Designing an antibody Fv against the toxin RelE

The target is the addiction module toxin RelE from Rhodoplanes: MTRRVVVRPQARLELAAASDWYDEHAPGVGDDLLRAFETTIARLQRNPFRFQVVHRNLRRAGLGKFPYGLFYTVSETDIIIVACIHASRDPKFWKSRV

The starting Fv, numbered sequentially along each chain: VH: EVQLQESGPSLVKPSQTLSLTCSVTGDSNTNYIDSWIRKFPGNKLEYMGYIKDGGDTSYHPSLKSRISITRDTSKNQYYLQLNSVTTEDTATYYCARQNTRYWGQGTSVTVSS VL: DIVLTQSPATLSVTPGDSVSLSCRASQSVVMSLHWYQQKSHESPRLLIKYMFVLRSGIPSRFSGSGSGTDFTLSINSVETEDFGMYFCQQSYELPYTFGGGTKLEIK

This is the structural model for those sequences.
């Protein structure tokens, strides 16, 4: 049984902003980031518990070569993406999502 | 402001080769996926194929035996060649760049005797 | 080939209504589902890429959602400039394919 992926509104905005930033600096690279996100989602659907908990129920996956963390929680039916944040940012920005 | 413009014949006879040009202006990047898409009467869209940076191509299987997409980077143009056309190839042809991020205005092609 | 089935074929609404347009894939495309708008005598315009990522410059009344095979384009409070054709397209596997379209028209 494959869990459904739910991307919270703030995580959607963060992903779009990251994609736009890369496209502004190198056209087409923003789409590479979104493909890395898709690949990561597929991996999480196959094994949602692969990555260790980093805070409470929150787990962190990488986005391929991009220096972003994809922060998620797992329920019985869903994988919930709560944040997509650059690795250099203060942990408070993603810890507050849970 | 990336702009794409298709050019070529509006009427082609059956069994002939359809040749179209896409001219691109307003961009400064060379890392492109350049595509051709067509829209049939009745609003059906078909992704015909693409050419990527480095020259690798991919074509719709139903067209593979008679389609060719090529590019001239010095002119910032790319081309569609469709051999042995029939009336079923009547459509509006669009060029698109960066995996359909930018579209041309479209050019109507009728295949008729 | 992955078949995308859009429904309804035509959706008649009054400006100010909120609407949802459906796209169903014959097999999972994960998130590689994109939405285009095409108005009369215009080329298609990309609205949303990868299921939910709104292209820069597209009004926030447009949003996308879905899961692997079932996708929805939502328009909150339809405006008069929104009427036209809407197409979904998958880029998960070759050949890339389009849905048959939904016509959004004034009631």
């Amino acid at each position: 049984m494959t869990r459904r992926v739910v991307v919270r509104p703030q995580a959607r905005l963060e992903l779009a902003a990251a994609s736009d930033w890369y496209d502004e600096h190198a056209p087409g690279v923003g789409d590479d980031l979104l493909r890395a996100f898709e690949t990561t989602i597929a991996r999480l659907q196959r094994n949602p518990f692969r990555f260790q908990v980093v805070h409470r129920n929150l787990r962190r996956a990488g986005l391929g070569k991009f220096p972003y963390g994809l922060f998620y929680t797992v329920s019985e039916t869903d994988i919930i993406i709560v944040a997509c944040i650059h690795a250099s940012r203060d942990p408070k920005f993603w810890k507050s999502r849970v | 402001e990336v702009q794409l413009q298709e050019s070529g014949p509006s009427l082609v006879k059956p069994s002939q080769t359809l040749s179209l040009t896409c001219s691109v202006t307003g961009d400064s990047n060379t890392n492109y996926i350049d595509s051709w898409i067509r829209k049939f009467p009745g609003n059906k869209l078909e992704y015909m194929g693409y050419i990527k940076d480095g020259g690798d191509t991919s074509y719709h299987p139903s067209l593979k035996s008679r389609i060719s997409i090529t590019r001239d980077t010095s002119k910032n143009q790319y081309y569609l060649q469709l051999n042995s056309v029939t009336t079923e190839d009547t459509a509006t042809y669009y060029c698109a760049r960066q995996n359909t991020r930018y579209w041309g205005q479209g050019t109507s092609v009728t295949v008729s005797s | 080939d992955i078949v995308l089935t859009q429904s309804p074929a035509t959706l008649s609404v009054t400006p100010g209504d909120s609407v949802s347009l459906s796209c169903r894939a014959s097999q999972s495309v994960v998130m590689s589902l994109h939405w285009y708008q095409q108005k009369s005598h215009e080329s298609p315009r990309l609205l949303i890429k990868y299921m939910f990522v709104l292209r820069s410059g597209i009004p926030s009344r447009f949003s996308g959602s879905g899961s692997g095979t079932d996708f929805t384009l939502s328009i909150n409070s339809v405006e008069t400039e929104d009427f036209g054709m809407y197409f979904c397209q998958q880029s998960y596997e070759l050949p890339y394919t389009f849905g048959g379209g939904t016509k959004l028209e004034i009631k």

Every structure and effect described here is a computed prediction, not a measurement.

The first step is light-chain S32N/Y50W, and its predicted affinity comes out behind the starting design's. Light-chain Ser32 hydrogen-bonds to target Glu38, while light-chain Tyr50 rests against target Leu34 and Arg35. Both replacements are larger and may crowd these spots, but the variant has no reliable pose to inspect. The starting design remains the running best.

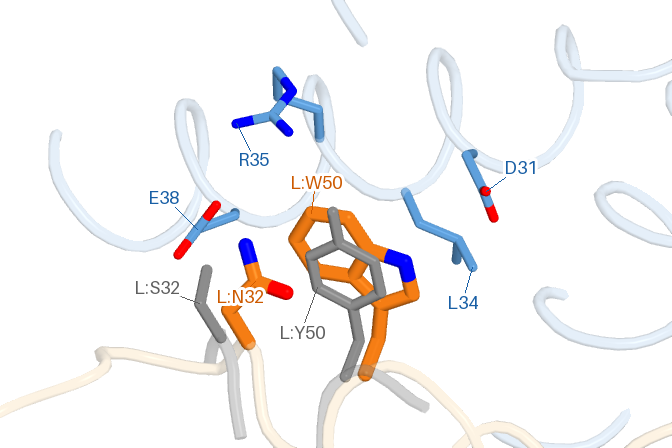
Light-chain S32N/Y50W near target Leu34, Arg35 and Glu38, with old side chains gray, new ones orange and target residues blue. Here and below, any dashes link polar atoms that lie close in one sampled model; the text counts only contacts that most of the models share.

The binder bearing light-chain Y50D/V53G is predicted to underperform the running best badly. Both original side chains touch target Leu34, and light-chain Val53 also meets target Ala16. No convincing complex emerges, plausibly because aspartate and glycine remove the nonpolar cover from that leucine.

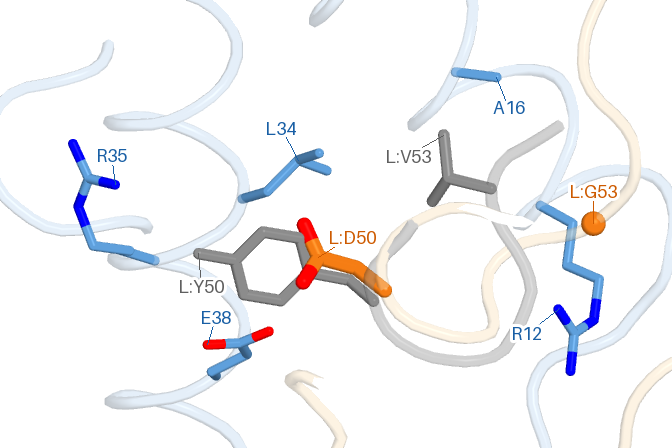
Light-chain Y50D/V53G near target Ala16, Leu34 and Arg35.

With heavy-chain N29D and light-chain V53W, affinity will probably fall sharply. Heavy-chain Asn29 lies against target Pro27, and light-chain Val53 fits between target Ala16 and Leu34. Tryptophan may be too big for that space, though with the pose uncertain, the new charge could also be responsible.

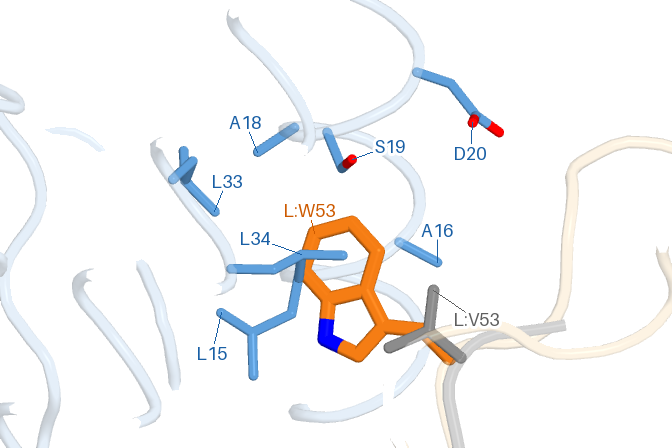
Light-chain V53W near target Ala16, Ser19 and Leu34.

The modelled interaction benefits from heavy-chain N29G with light-chain V30M. Valine touches only target Glu38, whereas the longer methionine also reaches target Ala42. Glycine gives up the contact with target Pro27, which heavy-chain Gln98 picks up. The added reach may help, although the two effects cannot be separated. This becomes the running best.

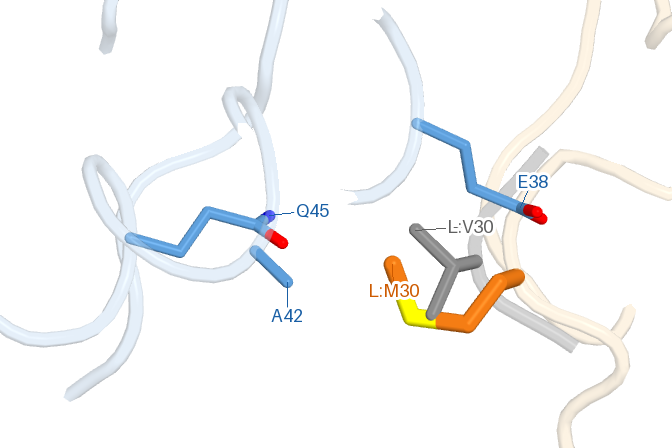
Light-chain V30M near target Glu38, Ala42 and Gln45.

Light-chain S56D/Y92W is expected to make the binder stick less tightly. Tryptophan turns a glancing contact with target Glu38 into real packing. However, where serine only grazes target Asp20, aspartate puts a negative charge near both Asp20 and Glu24. Repulsion probably outweighs the extra contact, and the pair is dropped.

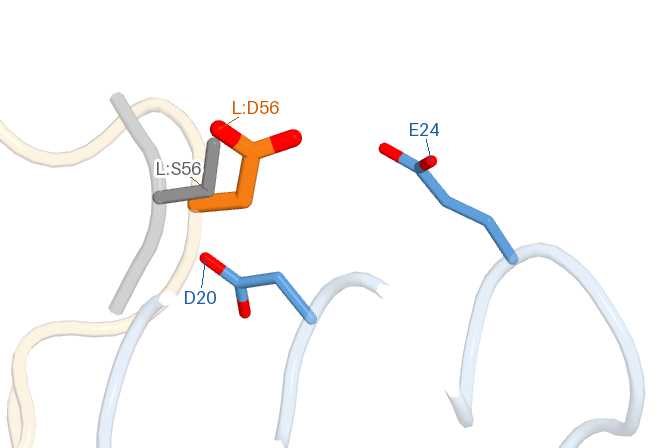
Light-chain S56D near target Asp20 and Glu24.

The computed affinity of the light-chain M31Y/S32L variant comes out far behind the running best. Light-chain Met31 lies against target Phe37, Glu38 and Ile41, and light-chain Ser32 hydrogen-bonds to that same glutamate. The variant cannot be placed with confidence. Leucine lacks serine's hydroxyl, a possible cause, but this step cannot divide the blame.

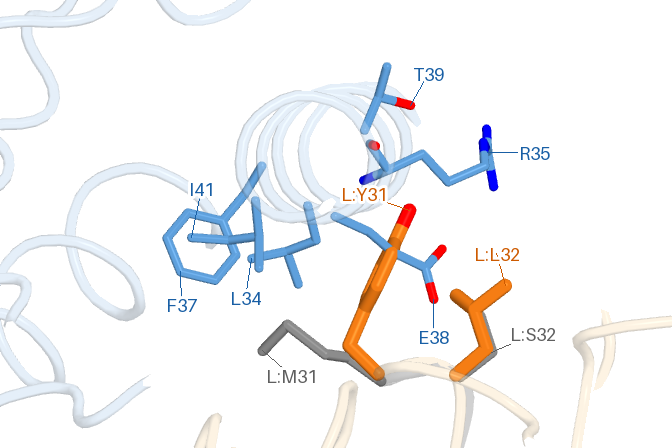
Light-chain M31Y/S32L laid onto the earlier design's pose, near target Phe37, Glu38 and Ile41.

The binder bearing light-chain F52L/Y92H does much worse than the running best in the prediction, and has no dependable pose. Light-chain Phe52 nestles among target Val7, Arg12, Leu15 and Phe37, while light-chain Tyr92 only brushes target Glu38. Losing the ring from that largely hydrophobic pocket seems the likelier problem.

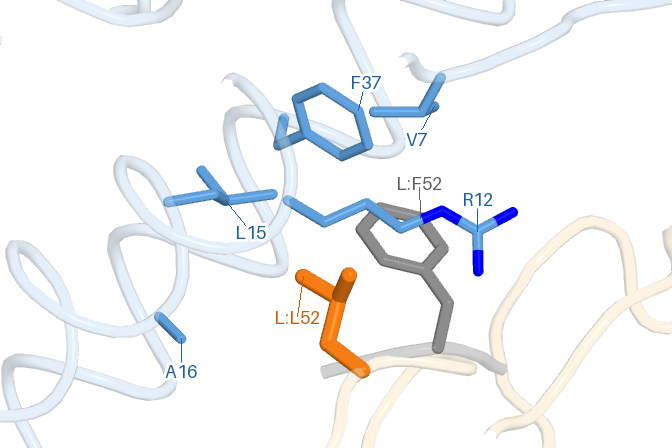
Light-chain F52L laid onto the earlier design's pose, near target Val7, Arg12, Leu15 and Phe37.

With light-chain Y50M/Y92L, affinity is expected to drop steeply. One tyrosine covers target Leu34 and Arg35, and the other hardly meets target Glu38. The variant's placement is unresolved, but the result suggests that a nonpolar side chain alone may not replace light-chain Tyr50.

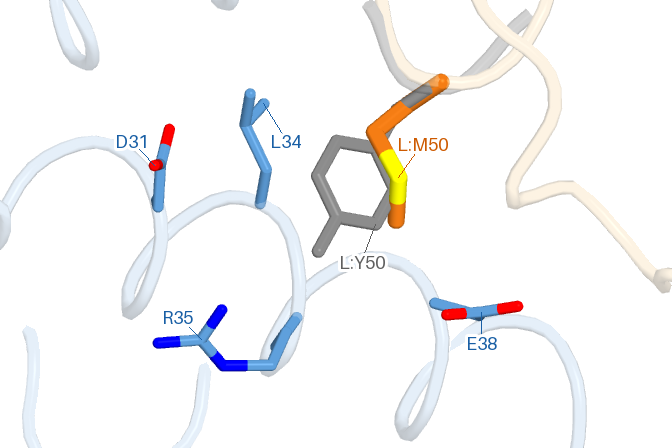
Light-chain Y50M near target Leu34 and Arg35.

The predicted interaction suffers heavily from heavy-chain Q98Y with light-chain M30Y. The glutamine sits against target Pro27, and the methionine against target Glu38 and Ala42. Either rigid ring could be a poor fit, and there is no trustworthy structure to say which.

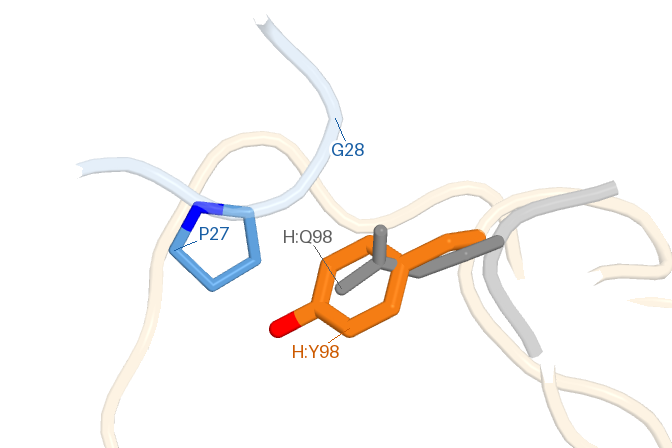
Heavy-chain Q98Y near target Pro27 and Gly28.

Heavy-chain Q98Y with light-chain M31Y is predicted to make the binder stick more tightly. Heavy-chain Tyr98 extends the contact from target Pro27 to Gly28, a loop with little side-chain bulk that should suit a flat ring. Light-chain Tyr31 keeps methionine's packing against target Phe37, Glu38 and Ile41 and the backbone hydrogen bond to Glu38. Heavy-chain Arg101 adds packing to its salt bridge with target Asp23, while light-chain Gly64 loses a backbone hydrogen bond to target Arg12.

This is the new running best. Since both tyrosines work here, their earlier partners, light-chain S32L and M30Y, probably caused those losses.

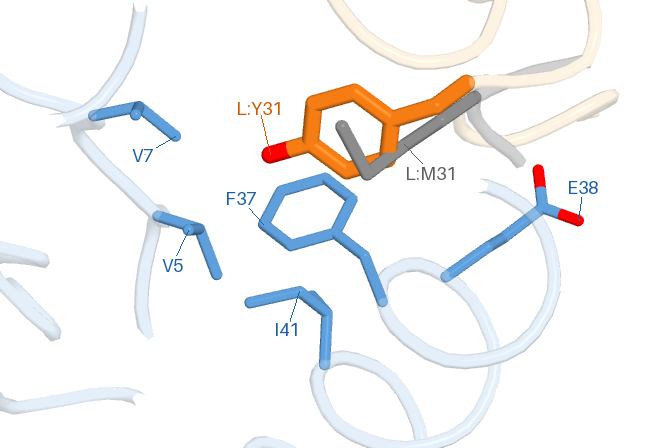
Light-chain M31Y near target Phe37, Glu38 and Ile41.

The modelled affinity of the light-chain Y50L/Y92H variant falls well short of the running best, with no settled pose. Leucine may cover target Leu34 less well than the tyrosine ring does. Still, every mutation of light-chain Tyr92 so far has also been in a losing pair, so its faint contact with target Glu38 does not rule it out.

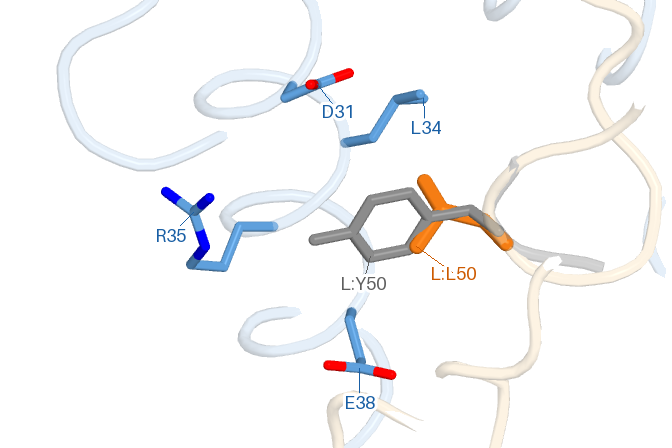
Light-chain Y50L laid onto the earlier design's pose, near target Leu34 and Arg35.

The binder bearing light-chain M30A/K49I is predicted to trail the running best by a wide margin. Light-chain Lys49, a framework residue, forms salt bridges with target Asp23 and Asp31, hydrogen-bonds to Ser19 and touches Leu34. Isoleucine cannot make those polar bonds, and alanine is probably too short to span target Glu38, Ile41 and Ala42 as methionine now does. No firm pose is found.

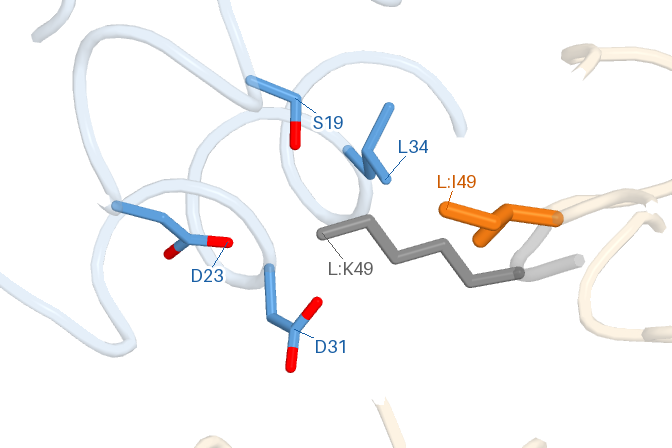
Light-chain K49I near target Ser19, Asp23, Asp31 and Leu34.

With light-chain M30N/Y31L, affinity will probably decrease greatly. Asparagine trades methionine's packing for a hydrogen bond to target Gln45. Leucine keeps target Phe37 and Ile41 but lets go of Glu38, which light-chain Tyr50 now touches. Light-chain Ser32 loses its backbone bond to target Glu38, and light-chain Lys49 loses target Ser19 and Asp23. The new contacts seem poor compensation.

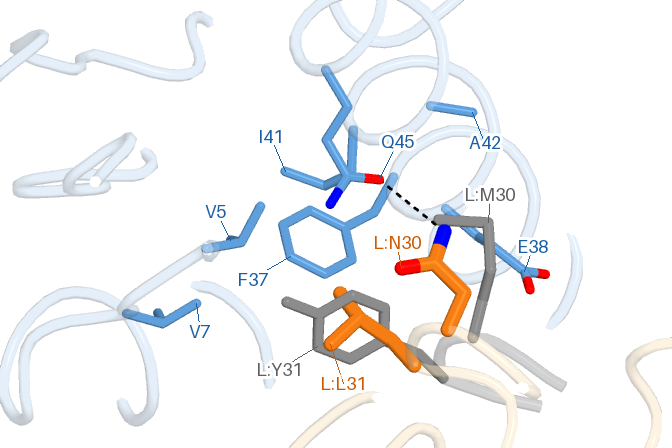
Light-chain M30N/Y31L near target Phe37, Glu38, Ile41 and Gln45.

The computed interaction is much weakened by heavy-chain Y98S with light-chain F52Y. Serine leaves target Pro27 and Gly28 uncovered. The new tyrosine lies on target Leu13 and Ala16, outside phenylalanine's pocket, perhaps because a hydroxyl is hard to bury there. The binder shifts, and light-chain Tyr31 loses target Phe37 and Glu38, although light-chain Arg55 gains a salt bridge with target Asp20.

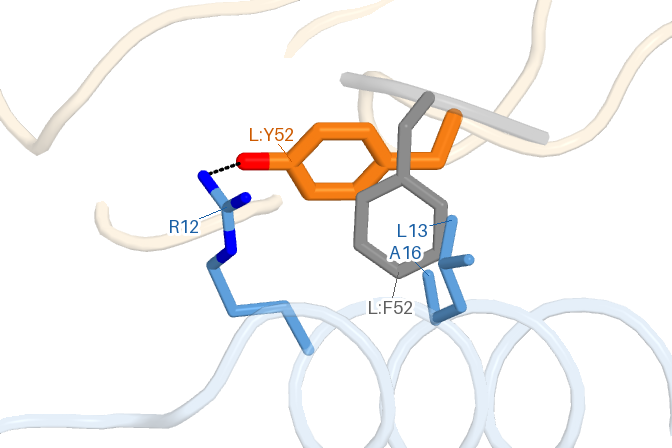
Light-chain F52Y near target Arg12, Leu13 and Ala16, with the old binder laid onto the new pose.

Light-chain Y31A/F52L is expected to loosen the binder's grip considerably. It removes both rings that touch target Phe37, one also reaching Glu38 and Ile41 and the other Val7, Arg12 and Leu15. The smaller side chains presumably leave this patch underfilled, though the pose is too uncertain to tell.

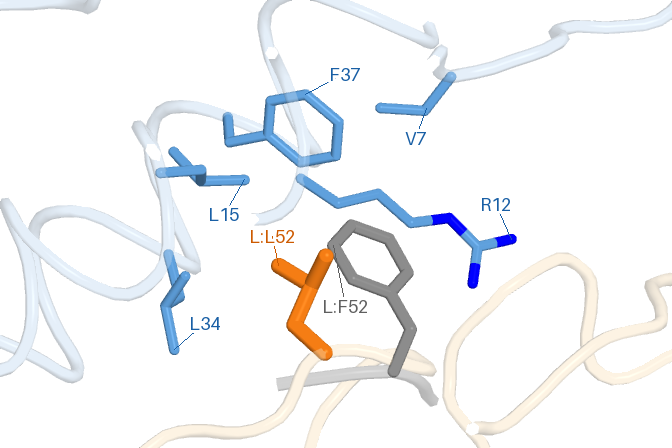
Light-chain F52L near target Val7, Arg12, Leu15 and Phe37.

The predicted affinity of the heavy-chain N31R/T100G variant comes out ahead of the running best. Neither original residue makes a lasting contact with the target, and neither does the glycine. The long, positive arginine reaches target Asp32 and forms a salt bridge. That is the likely source of the gain, although glycine could affect the loop's shape. Both mutations join the running best.

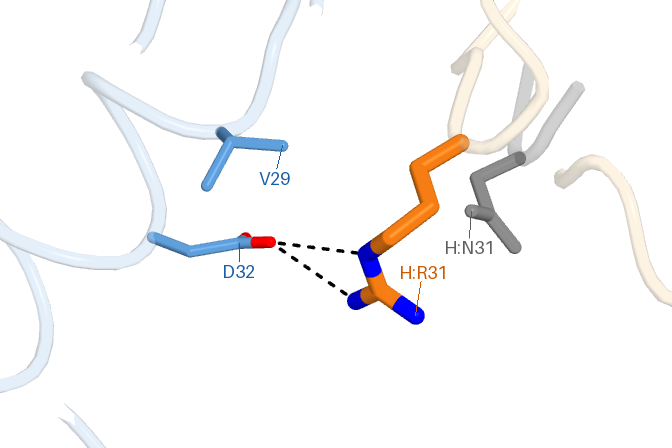
Heavy-chain N31R near target Val29 and Asp32.

The binder bearing light-chain M30I/Y31H is modelled as far weaker than the running best. Isoleucine merely skims the target surface that methionine covers. Histidine hydrogen-bonds to target Glu38 and touches Val5, but abandons Phe37 and Ile41. Light-chain Ser32 and Lys49 each lose a hydrogen bond, light-chain Gly64 regains its own, and heavy-chain Arg31 ends up near the like-charged target Lys65. Again, polar bonds appear not to replace lost packing.

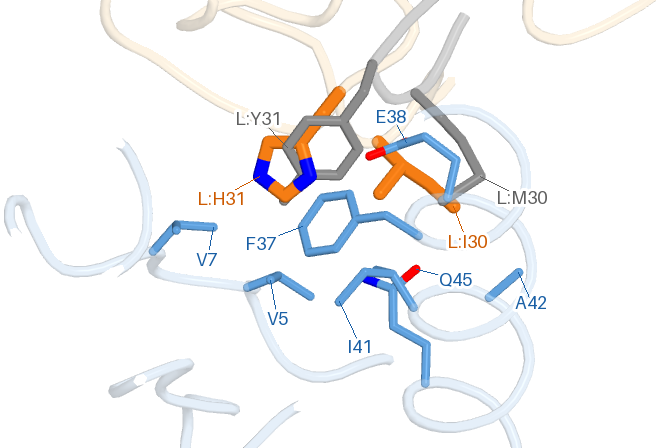
Light-chain M30I/Y31H near target Val5, Phe37, Glu38, Ile41 and Ala42.

With heavy-chain R101Y and light-chain Y31N, a large loss of affinity is expected. Tyrosine cannot keep arginine's salt bridge with target Asp23 and only grazes it. Asparagine loses target Ile41 and scarcely reaches Phe37 and Glu38. Light-chain Gly64 bonds to target Arg12 again, which seems too little to offset two weakened anchors.

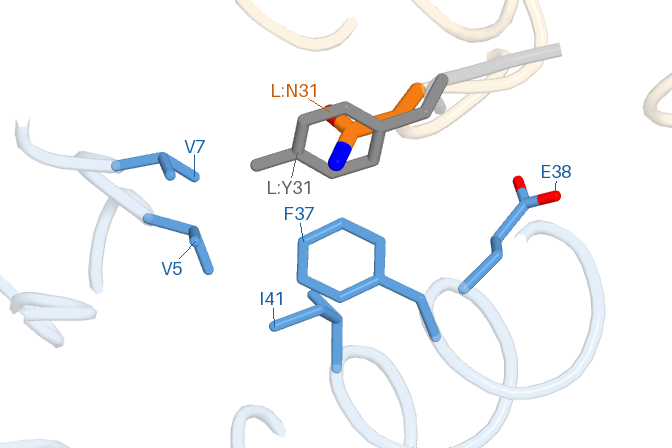
Light-chain Y31N near target Phe37, Glu38 and Ile41.

The best design overall carries heavy-chain N29G/N31R/Q98Y/T100G and light-chain V30M/M31Y. It has a confidently modelled interface and is predicted to bind far better than the start.

Its sequence is: VH: EVQLQESGPSLVKPSQTLSLTCSVTGDSGTRYIDSWIRKFPGNKLEYMGYIKDGGDTSYHPSLKSRISITRDTSKNQYYLQLNSVTTEDTATYYCARYNGRYWGQGTSVTVSS VL: DIVLTQSPATLSVTPGDSVSLSCRASQSVMYSLHWYQQKSHESPRLLIKYMFVLRSGIPSRFSGSGSGTDFTLSINSVETEDFGMYFCQQSYELPYTFGGGTKLEIK

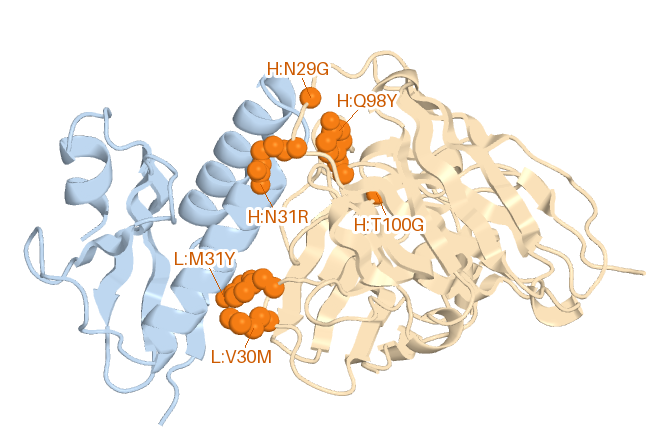
The whole final complex, with the target pale blue, the binder pale orange and side chains that differ from the start as orange spheres.

So what does this target want? The predictions favor broad packing by the light chain on its helices. That means light-chain Phe52 among target Val7, Arg12, Leu15 and Phe37, and light-chain Tyr50 and the compact Val53 over target Leu34. Around target Glu38, they favor methionine at light-chain position 30, a large side chain such as tyrosine or methionine at 31, and a small hydrogen-bonding serine at 32. Heavy-chain Tyr98 suits the target's Pro27 and Gly28 loop.

They also favor positive charge facing the target's aspartates: light-chain Lys49 for Asp23 and Asp31, heavy-chain Arg101 for Asp23, and heavy-chain Arg31 for Asp32. They disfavor negative charge near target Asp20 and Glu24, extra bulk at light-chain positions 32 and 53, a ring at light-chain position 30, and smaller or more polar replacements for the interface aromatics. Because every mutation comes in a pair, each single-position preference remains an inference.